Researcher: An exposed leucine on a helix marks this site on the target, a response regulator receiver domain-containing protein from Algoriphagus. The binder is an antibody Fv.

The target is: MLSTPIHRILLLDDDRIQKILTEKRLLKINSGIEFVYFDLPSKALDYLKTEQVDVLLVDLNLPEMSGWEFVDEVEKVSSKSKVILQSGSVEKEELHRANSDVRISDIFEKPLSESDLRSILGL

The starting design is: VH: EVQLVQSGAEVKKPGSSVKVSCKASGYTFKFKAIHWVRQAPGQGLEWIGEIIPAFAETKYNQKFKDRATLTVDKSTSTAYMELSSLRSEDTAVYYCARQEGVNPHAPIGVWGQGTLVTVSS VL: DIQMTQSPSSVSASVGDRVTITCKASQSIEKYLAWYQQKPGKSPKLLIYKVGNRYSGVPSRFSDSGSGTDFTLTISSLQPEDFATYFCQQHYSLPLTFGGGTKVEIK

Structure prediction before any mutation:
Amino acid sequence: MLSTPIHRILLLDDDRIQKILTEKRLLKINSGIEFVYFDLPSKALDYLKTEQVDVLLVDLNLPEMSGWEFVDEVEKVSSKSKVILQSGSVEKEELHRANSDVRISDIFEKPLSESDLRSILGL
Amino acid sequence: EVQLVQSGAEVKKPGSSVKVSCKASGYTFKFKAIHWVRQAPGQGLEWIGEIIPAFAETKYNQKFKDRATLTVDKSTSTAYMELSSLRSEDTAVYYCARQEGVNPHAPIGVWGQGTLVTVSS
Amino acid sequence: DIQMTQSPSSVSASVGDRVTITCKASQSIEKYLAWYQQKPGKSPKLLIYKVGNRYSGVPSRFSDSGSGTDFTLTISSLQPEDFATYFCQQHYSLPLTFGGGTKVEIK
């Protein structure tokens, strides 16, 4: 089947409350989604060296590096993933930067609503 | 579900203005561009402009720059297109449509139902 | 502005036929081409974007190919609901521009 369904989503966010909320809401929408979570960019990068995910949901504010620097590092491992950014607040400069970068599919403000997650799933 | 619902048909005289509304629902309104496109009877599609609601940033087709004004009301998730100094050749169906994401090459996927604007004396 | 030239302007075809529509850009748009279906009195519906990416709910009989300046839409086996007008549109740069349309009619 040539459809590009979303089966595996990686969340990179060092906020455990956001992880819990996002996972619960995603699984309510589609209980078949494999949810992969990391709170450290280095661990996420190690995972991506050997695993494929359909969506990378990346917080802009992370330990070790910014979400922007993480996107640069993901490009080096030849990921085919759809890259989506999230932030507690999306400022004008951040929106402009995302609008100017072909690597970025979308940007959302936390906490992600059910409609945001349905959008991520292409629903 | 994602929907764009437009205001009803209008009949206008030459020289007047029209303001078409586009109410969005089913998604977070503020970060995705709303595009405006028109289609004259029996003709192709023509892009008028776009607005990104979060900061009301606009870009216009140069053809319409002096007559078109795109605005939003974020509190009601509604976009507006105003076209002034109407002429008979402005008779068309006007569509709002939502961009599918934020990157500079994101496609347009969701369209309003269209608003017929008829300009005649 | 990037001009989009679409051909043919109309096609007479029967159910089950393979239909091919072409679209040419006046300069390279890489793969940033979209195809729309429009029925009388209705808004356009997105079929395919960024060459090869079918929009949600679009049947697999719709496919496209090309890059740079030359593109094709193929309907592999025409169904009764596919009689409509089809438009190409570049989503590479502003202003967004559309082809003139191809009307697919019952033979």
């Amino acid at each position: 089947m040539l459809s590009t369904p979303i089966h595996r989503i990686l969340l990179l966010d060092d906020d455990r409350i956001q992880k819990i909320l996002t996972e619960k809401r995603l699984l309510k929408i589609n209980s078949g989604i494999e949810f992969v979570y990391f709170d450290l960019p280095s661990k996420a990068l190690d995972y991506l060296k050997t695993e494929q995910v359909d969506v990378l949901l990346v917080d802009l504010n992370l330990p070790e590096m910014s979400g922007w620097e993480f996107v640069d590092e993901v490009e080096k491992v030849s990921s085919k993933s759809k890259v989506i950014l999230q932030s507690g607040s999306v400022e004008k400069e951040e929106l402009h930067r995302a609008n100017s970068d072909v690597r970025i599919s979308d940007i959302f403000e936390k906490p992600l609503s059910e409609s945001d997650l349905r959008s991520i799933l292409g629903l | 579900e994602v929907q764009l619902v437009q205001s009803g048909a209008e009949v206008k005289k030459p020289g007047s203005s029209v303001k078409v509304s586009c109410k969005a629902s089913g998604y977070t309104f503020k970060f995705k561009a709303i595009h405006w496109v028109r289609q004259a009877p029996g003709q192709g599609l023509e892009w008028i402009g776009e607005i990104i609601p979060a900061f009301a940033e606009t870009k216009y087709n140069q053809k319409f720059k002096d007559r078109a004004t795109l605005t939003v009301d974020k509190s009601t998730s509604t976009a507006y297109m105003e076209l002034s100094s109407l002429r008979s050749e402005d008779t068309a169906v006007y569509y709002c449509a939502r961009q599918e994401g934020v990157n500079p090459h994101a496609p347009i996927g969701v369209w309003g139902q269209g608003t017929l604007v008829t300009v005649s004396s | 502005d990037i001009q989009m030239t679409q051909s043919p302007s109309s096609v007479s075809a029967s159910v089950g036929d393979r239909v091919t529509i072409t679209c040419k850009a006046s300069q390279s748009i890489e793969k940033y081409l979209a195809w729309y279906q429009q029925k009388p009195g209705k808004s356009p519906k997105l079929l395919i974007y960024k060459v090869g990416n079918r929009y949600s709910g679009v049947p697999s009989r719709f496919s496209d190919s090309g890059s740079g300046t030359d593109f094709t839409l193929t309907i592999s086996s025409l169904q009764p609901e596919d009689f409509a007008t089809y438009f190409c549109q570049q989503h590479y740069s502003l202003p967004l521009t559309f082809g003139g349309g191809t009307k697919v009619e019952i033979k």

Modeller: All structures and outcomes here are computed predictions, untested by experiment. H: and L: mark the binder's heavy and light chains, and target residues have no prefix. Numbering is sequential along each chain.

Researcher: H:V102 rests against A98, D106 and I107, with a backbone-to-backbone hydrogen bond to S105. Does H:V102Y improve binding over the starting design?

Modeller: No, predicted binding declines sharply, and the valine stays. No reliable pose emerges, but the ring is probably too large for the niche that valine fills.

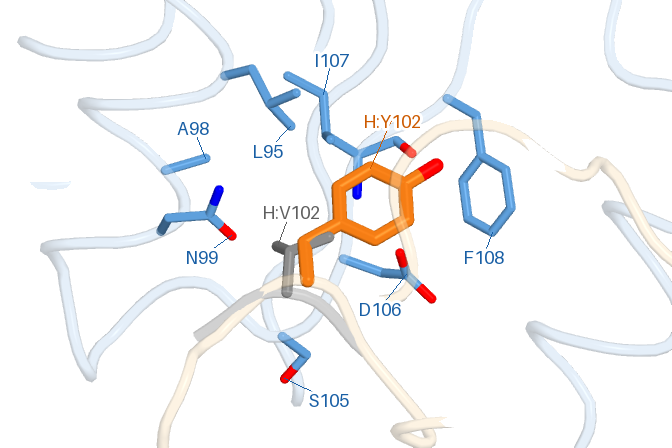
H:V102Y is overlaid on the earlier pose near A98, S105, D106 and I107, with the old side chain gray, the new one orange and target residues blue. Dashes in these pictures mark polar contacts in a single prediction; the description keeps to bonds found in a majority of the models.

Researcher: H:N103 touches the target's V102 and hydrogen-bonds to the I104 backbone. Would H:N103Q outcompete the starting design?

Modeller: Plausibly not; they look evenly matched in the predictions, so the asparagine stays. Glutamine touches V102 and S105 without the I104 bond. H:V102 loses A98, while L:Y55 gains a bond to the M1 backbone, so gains and losses may cancel.

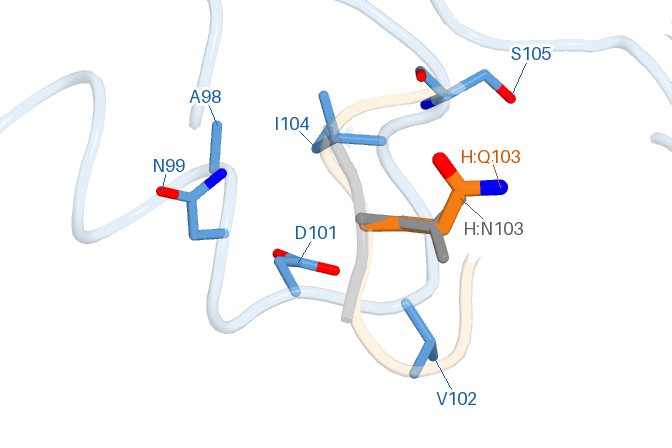
H:N103Q is shown with target V102, I104 and S105.

Researcher: H:H105 lies against V102, while H:I108 has no lasting target contact. Should I expect H:H105Y with H:I108L to leave binding intact, or change it?

Modeller: Expect a change for the worse, so neither is kept. Tyrosine still touches V102, and H:K32 gains a hydrogen bond to S119, but H:P104 loses D101 and V102. Either replacement might shift the loop.

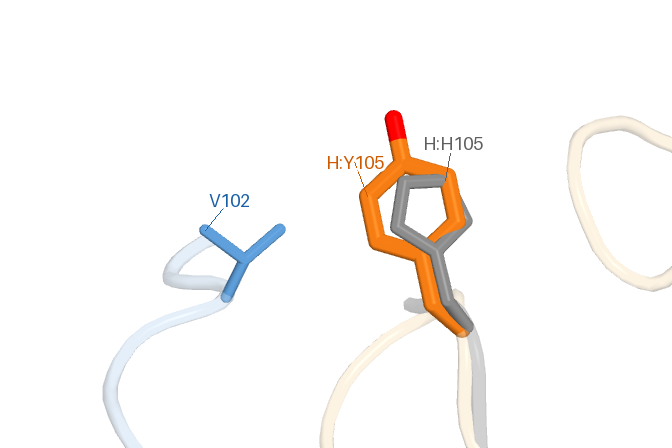
H:H105Y is shown beside target V102.

Researcher: H:F55 covers E91, K92 and L95, and H:N103 meets V102 and I104. Does H:F55N with H:N103Y improve binding?

Modeller: No, modelled binding falls steeply, and the starting design stands. There is no dependable pose to inspect. Removing a ring from the helix, crowding the other loop with one, or both could be responsible.

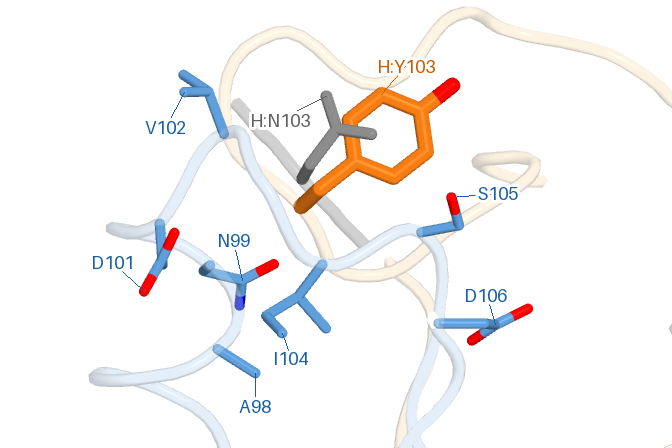
H:N103Y is shown among target D101, V102, I104 and S105.

Researcher: H:F55 has those same contacts, and L:S56 only grazes G122. Would a design with H:F55Y and L:S56R outcompete the starting one?

Modeller: Yes, it is predicted to, and it becomes the best design so far. Tyrosine keeps the ring's contacts and adds hydrogen bonds to the backbone of V90 and K92. The longer arginine bonds to the G122 backbone and reaches L123. Either replacement, or both, could supply the gain.

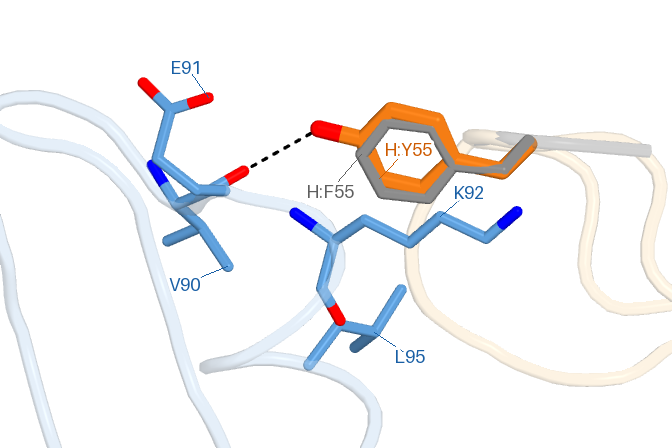
H:F55Y is shown with target V90, E91, K92 and L95.

Researcher: H:T28 hydrogen-bonds to D116. Should I expect H:T28S to change binding?

Modeller: It should leave predicted binding intact, and the threonine stays. Serine keeps the bond, suggesting that the methyl group contributes little. Elsewhere, H:F31 picks up I107.

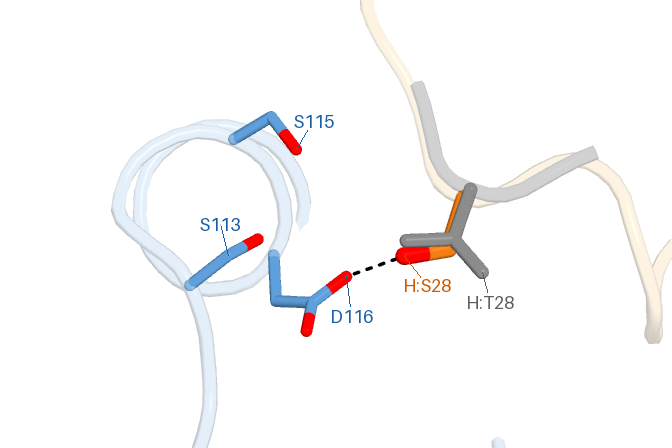
H:T28S is shown near target S113, S115 and D116.

Researcher: H:Y55 lies on E91, K92 and L95 and bonds to the backbone there. Does H:Y55N improve on the best design so far?

Modeller: No, computed binding is far weaker, so the tyrosine stays. No trustworthy pose results. Asparagine can form hydrogen bonds, but probably lacks the reach and broad surface of the ring. This lone replacement suggests that H:F55N could account for the earlier steep decline, though it does not clear H:N103Y.

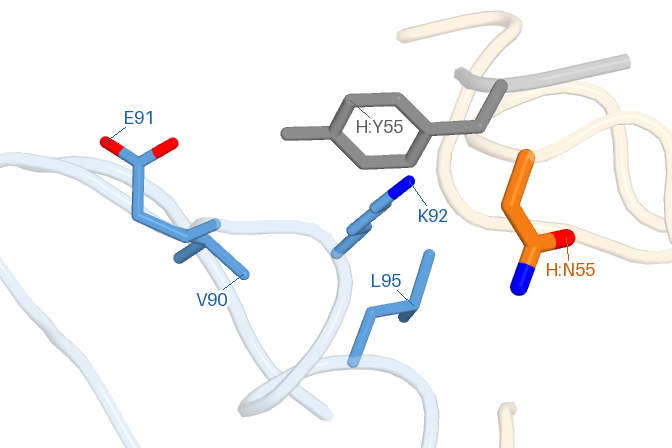
H:Y55N is shown with target V90, E91, K92 and L95.

Researcher: H:P104 sits against N99, S100, D101 and V102. Would H:P104K outcompete the best design so far?

Modeller: Yes, the predictions say it would, and it is carried forward. Lysine touches N99, and their backbones hydrogen-bond. H:V102 also bonds to N99 through its own backbone, H:N103 switches from the I104 backbone to that of D101, and H:F31 gains I107. Replacing proline frees a backbone NH and relaxes the loop, which may matter more than the charge.

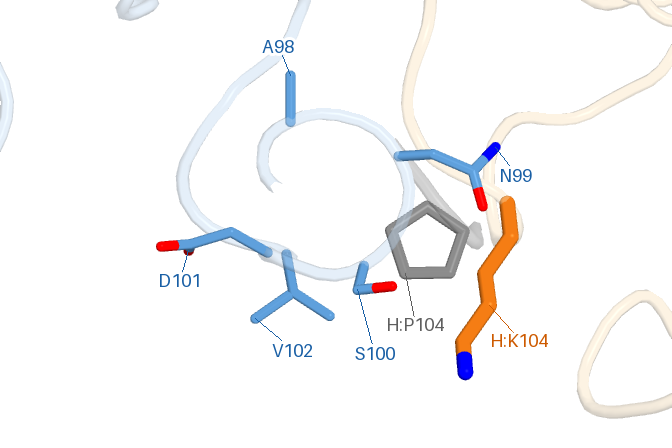
H:P104K is shown with target N99, S100, D101 and V102.

Researcher: H:E100 just brushes M1, and H:N103 now bonds to the D101 backbone. Does H:E100A with H:N103M improve binding?

Modeller: No, predicted binding drops greatly, and both are discarded. Without a reliable pose, the cause is uncertain. Methionine cannot reproduce asparagine's side-chain hydrogen bonds, and losing the glutamate might alter the loop's shape.

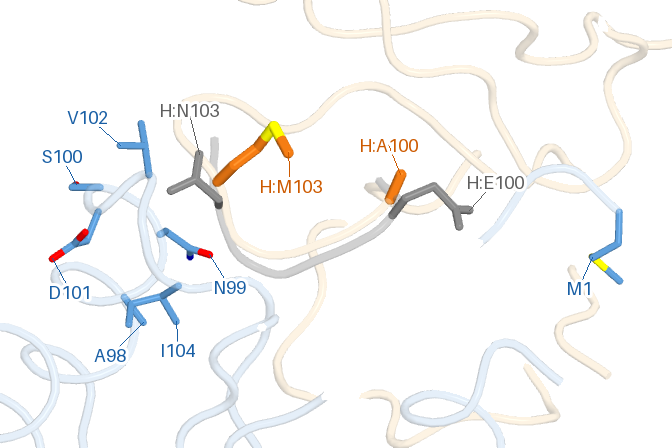
H:N103M and H:E100A are shown with target M1, D101, V102 and I104.

Researcher: H:A54 skims L95, beside H:Y55 on the stretch from V90 to L95. Would H:A54S with H:Y55H outcompete the best design so far?

Modeller: No, it is predicted to lose, so neither is kept. Serine still skims L95, but histidine touches only K92 and makes neither backbone bond, and H:F31 loses I107. The smaller ring seems the likelier cause, though it is not tried alone.

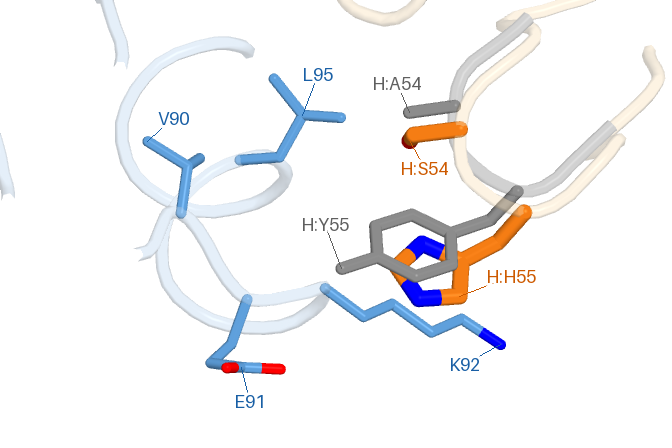
H:Y55H and H:A54S are shown with target V90, E91, K92 and L95.

Researcher: H:K30 forms a salt bridge with E109, and H:K104 holds N99. Should I expect H:K30S with H:K104L to leave binding intact?

Modeller: Expect it to change for the worse; both lysines stay. Serine has no stable target contact, whereas leucine keeps the N99 backbone bond and touches N99 and S100. That points toward the lost salt bridge without proving it.

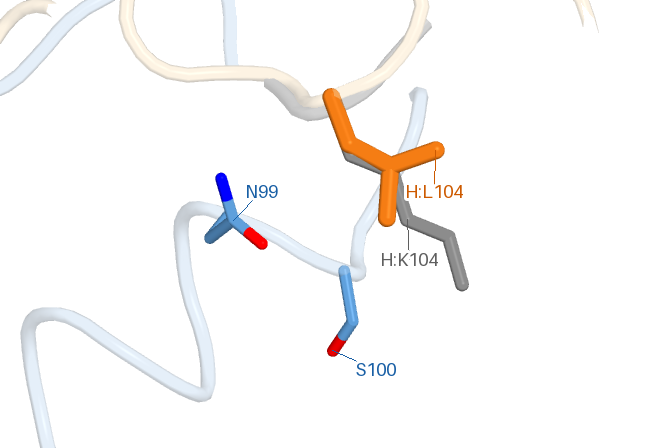
H:K104L is shown beside target N99 and S100.

Researcher: H:F31 nestles against V90, L95, I107 and E109, while H:Y55 bonds to the backbone of V90 and K92. Does H:F31Y with H:Y55F improve binding?

Modeller: No, modelled binding declines, and the pair is dropped. H:Y31 gains a hydrogen bond to E109 but loses I107. H:F55 keeps the ring's contacts without the backbone bonds. A hydroxyl may be useful at H:55, awkward at H:31, or both.

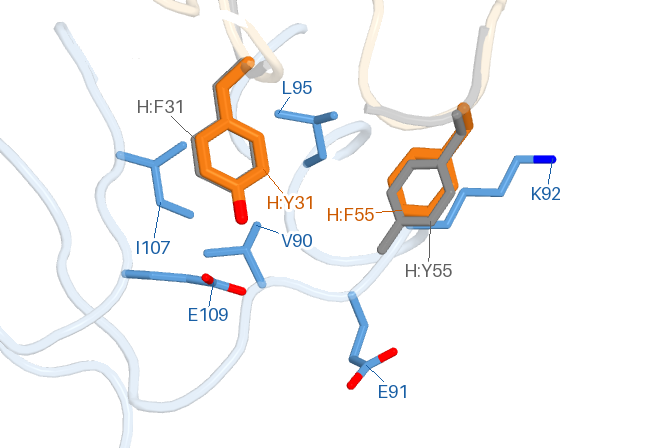
H:Y55F and H:F31Y are shown with target V90, K92, L95, I107 and E109.

Researcher: H:K32 makes a salt bridge with D106, and H:H105 now hardly reaches V102. Would H:K32S with H:H105Y outcompete the best design so far?

Modeller: Yes, it is expected to, and both are carried forward. Tyrosine settles against V102, and H:N103 regains its I104 backbone bond. Serine only grazes D106, and H:E57 loses its salt bridge with K92. Better loop seating may outweigh the lost bridges. Yet H:H105Y also appears in an earlier, weaker design, so any benefit may depend on the residues around it.

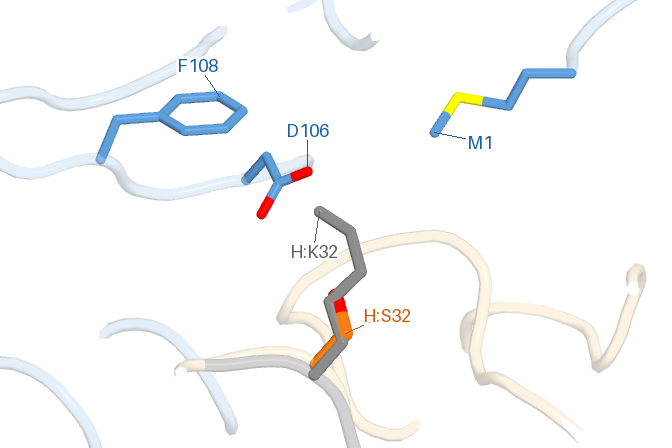
H:K32S is shown with target M1, D106 and F108.

Researcher: H:Y55 still covers E91, K92 and L95, while H:E57 touches K92 and hydrogen-bonds to H96. Should I expect H:Y55V with H:E57D to change binding?

Modeller: Yes, the predicted change is for the worse, so neither is kept. Valine touches K92 and L95 but loses E91 and the backbone bonds. Aspartate bonds to H96 and forms a salt bridge with K92, and L:R54 gains contact with the target's L2. These gains may not repay the loss of the ring and of glutamate's packing.

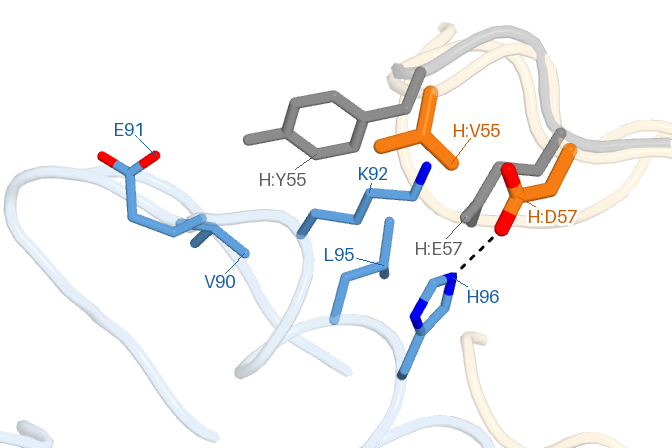
H:Y55V and H:E57D are shown with target E91, K92, L95 and H96.

Researcher: Which design is best overall?

Modeller: The one carrying H:K32S, H:F55Y, H:P104K, H:H105Y and L:S56R. It is predicted to bind far better than the start, with a confidently modelled interface.

Its sequence is: VH: EVQLVQSGAEVKKPGSSVKVSCKASGYTFKFSAIHWVRQAPGQGLEWIGEIIPAYAETKYNQKFKDRATLTVDKSTSTAYMELSSLRSEDTAVYYCARQEGVNKYAPIGVWGQGTLVTVSS VL: DIQMTQSPSSVSASVGDRVTITCKASQSIEKYLAWYQQKPGKSPKLLIYKVGNRYRGVPSRFSDSGSGTDFTLTISSLQPEDFATYFCQQHYSLPLTFGGGTKVEIK

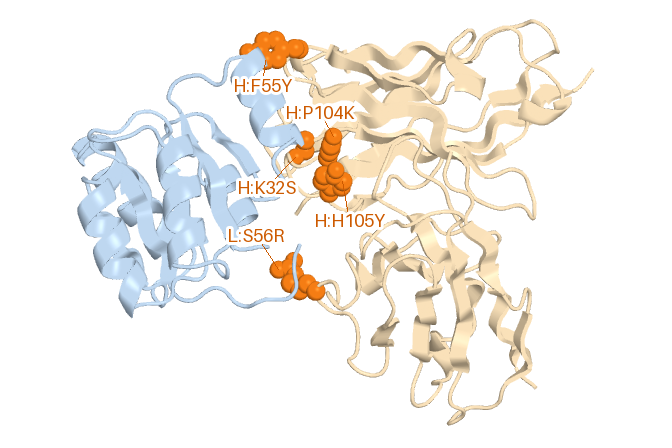
The whole final complex is shown with the target pale blue, the binder pale orange and side chains that differ from the start as orange spheres.

Researcher: What does this target want from a binder?

Modeller: The predictions favor aromatic rings around L95: phenylalanine at H:31, and tyrosine at H:55, where it also bonds to the target backbone. They favor a compact valine at H:102 against A98, D106 and I107, an amide at H:103, and a residue at H:104 whose backbone can bond to N99, as lysine's does.

Around these, the favored design pairs H:K30 with E109, H:E57 with H96, and a small hydroxyl side chain at H:28 with D116. H:Y105 on V102 and L:R56 at G122 fit too, although neither is assessed alone, and the salt bridge to D106 appears dispensable.

The predictions argue most clearly against a bulky ring at H:102 and asparagine at H:55. Paired replacements add more tentative warnings against other substitutes for H:Y55, tyrosine at H:31, large hydrophobic residues at H:103, and removing the charge at H:30.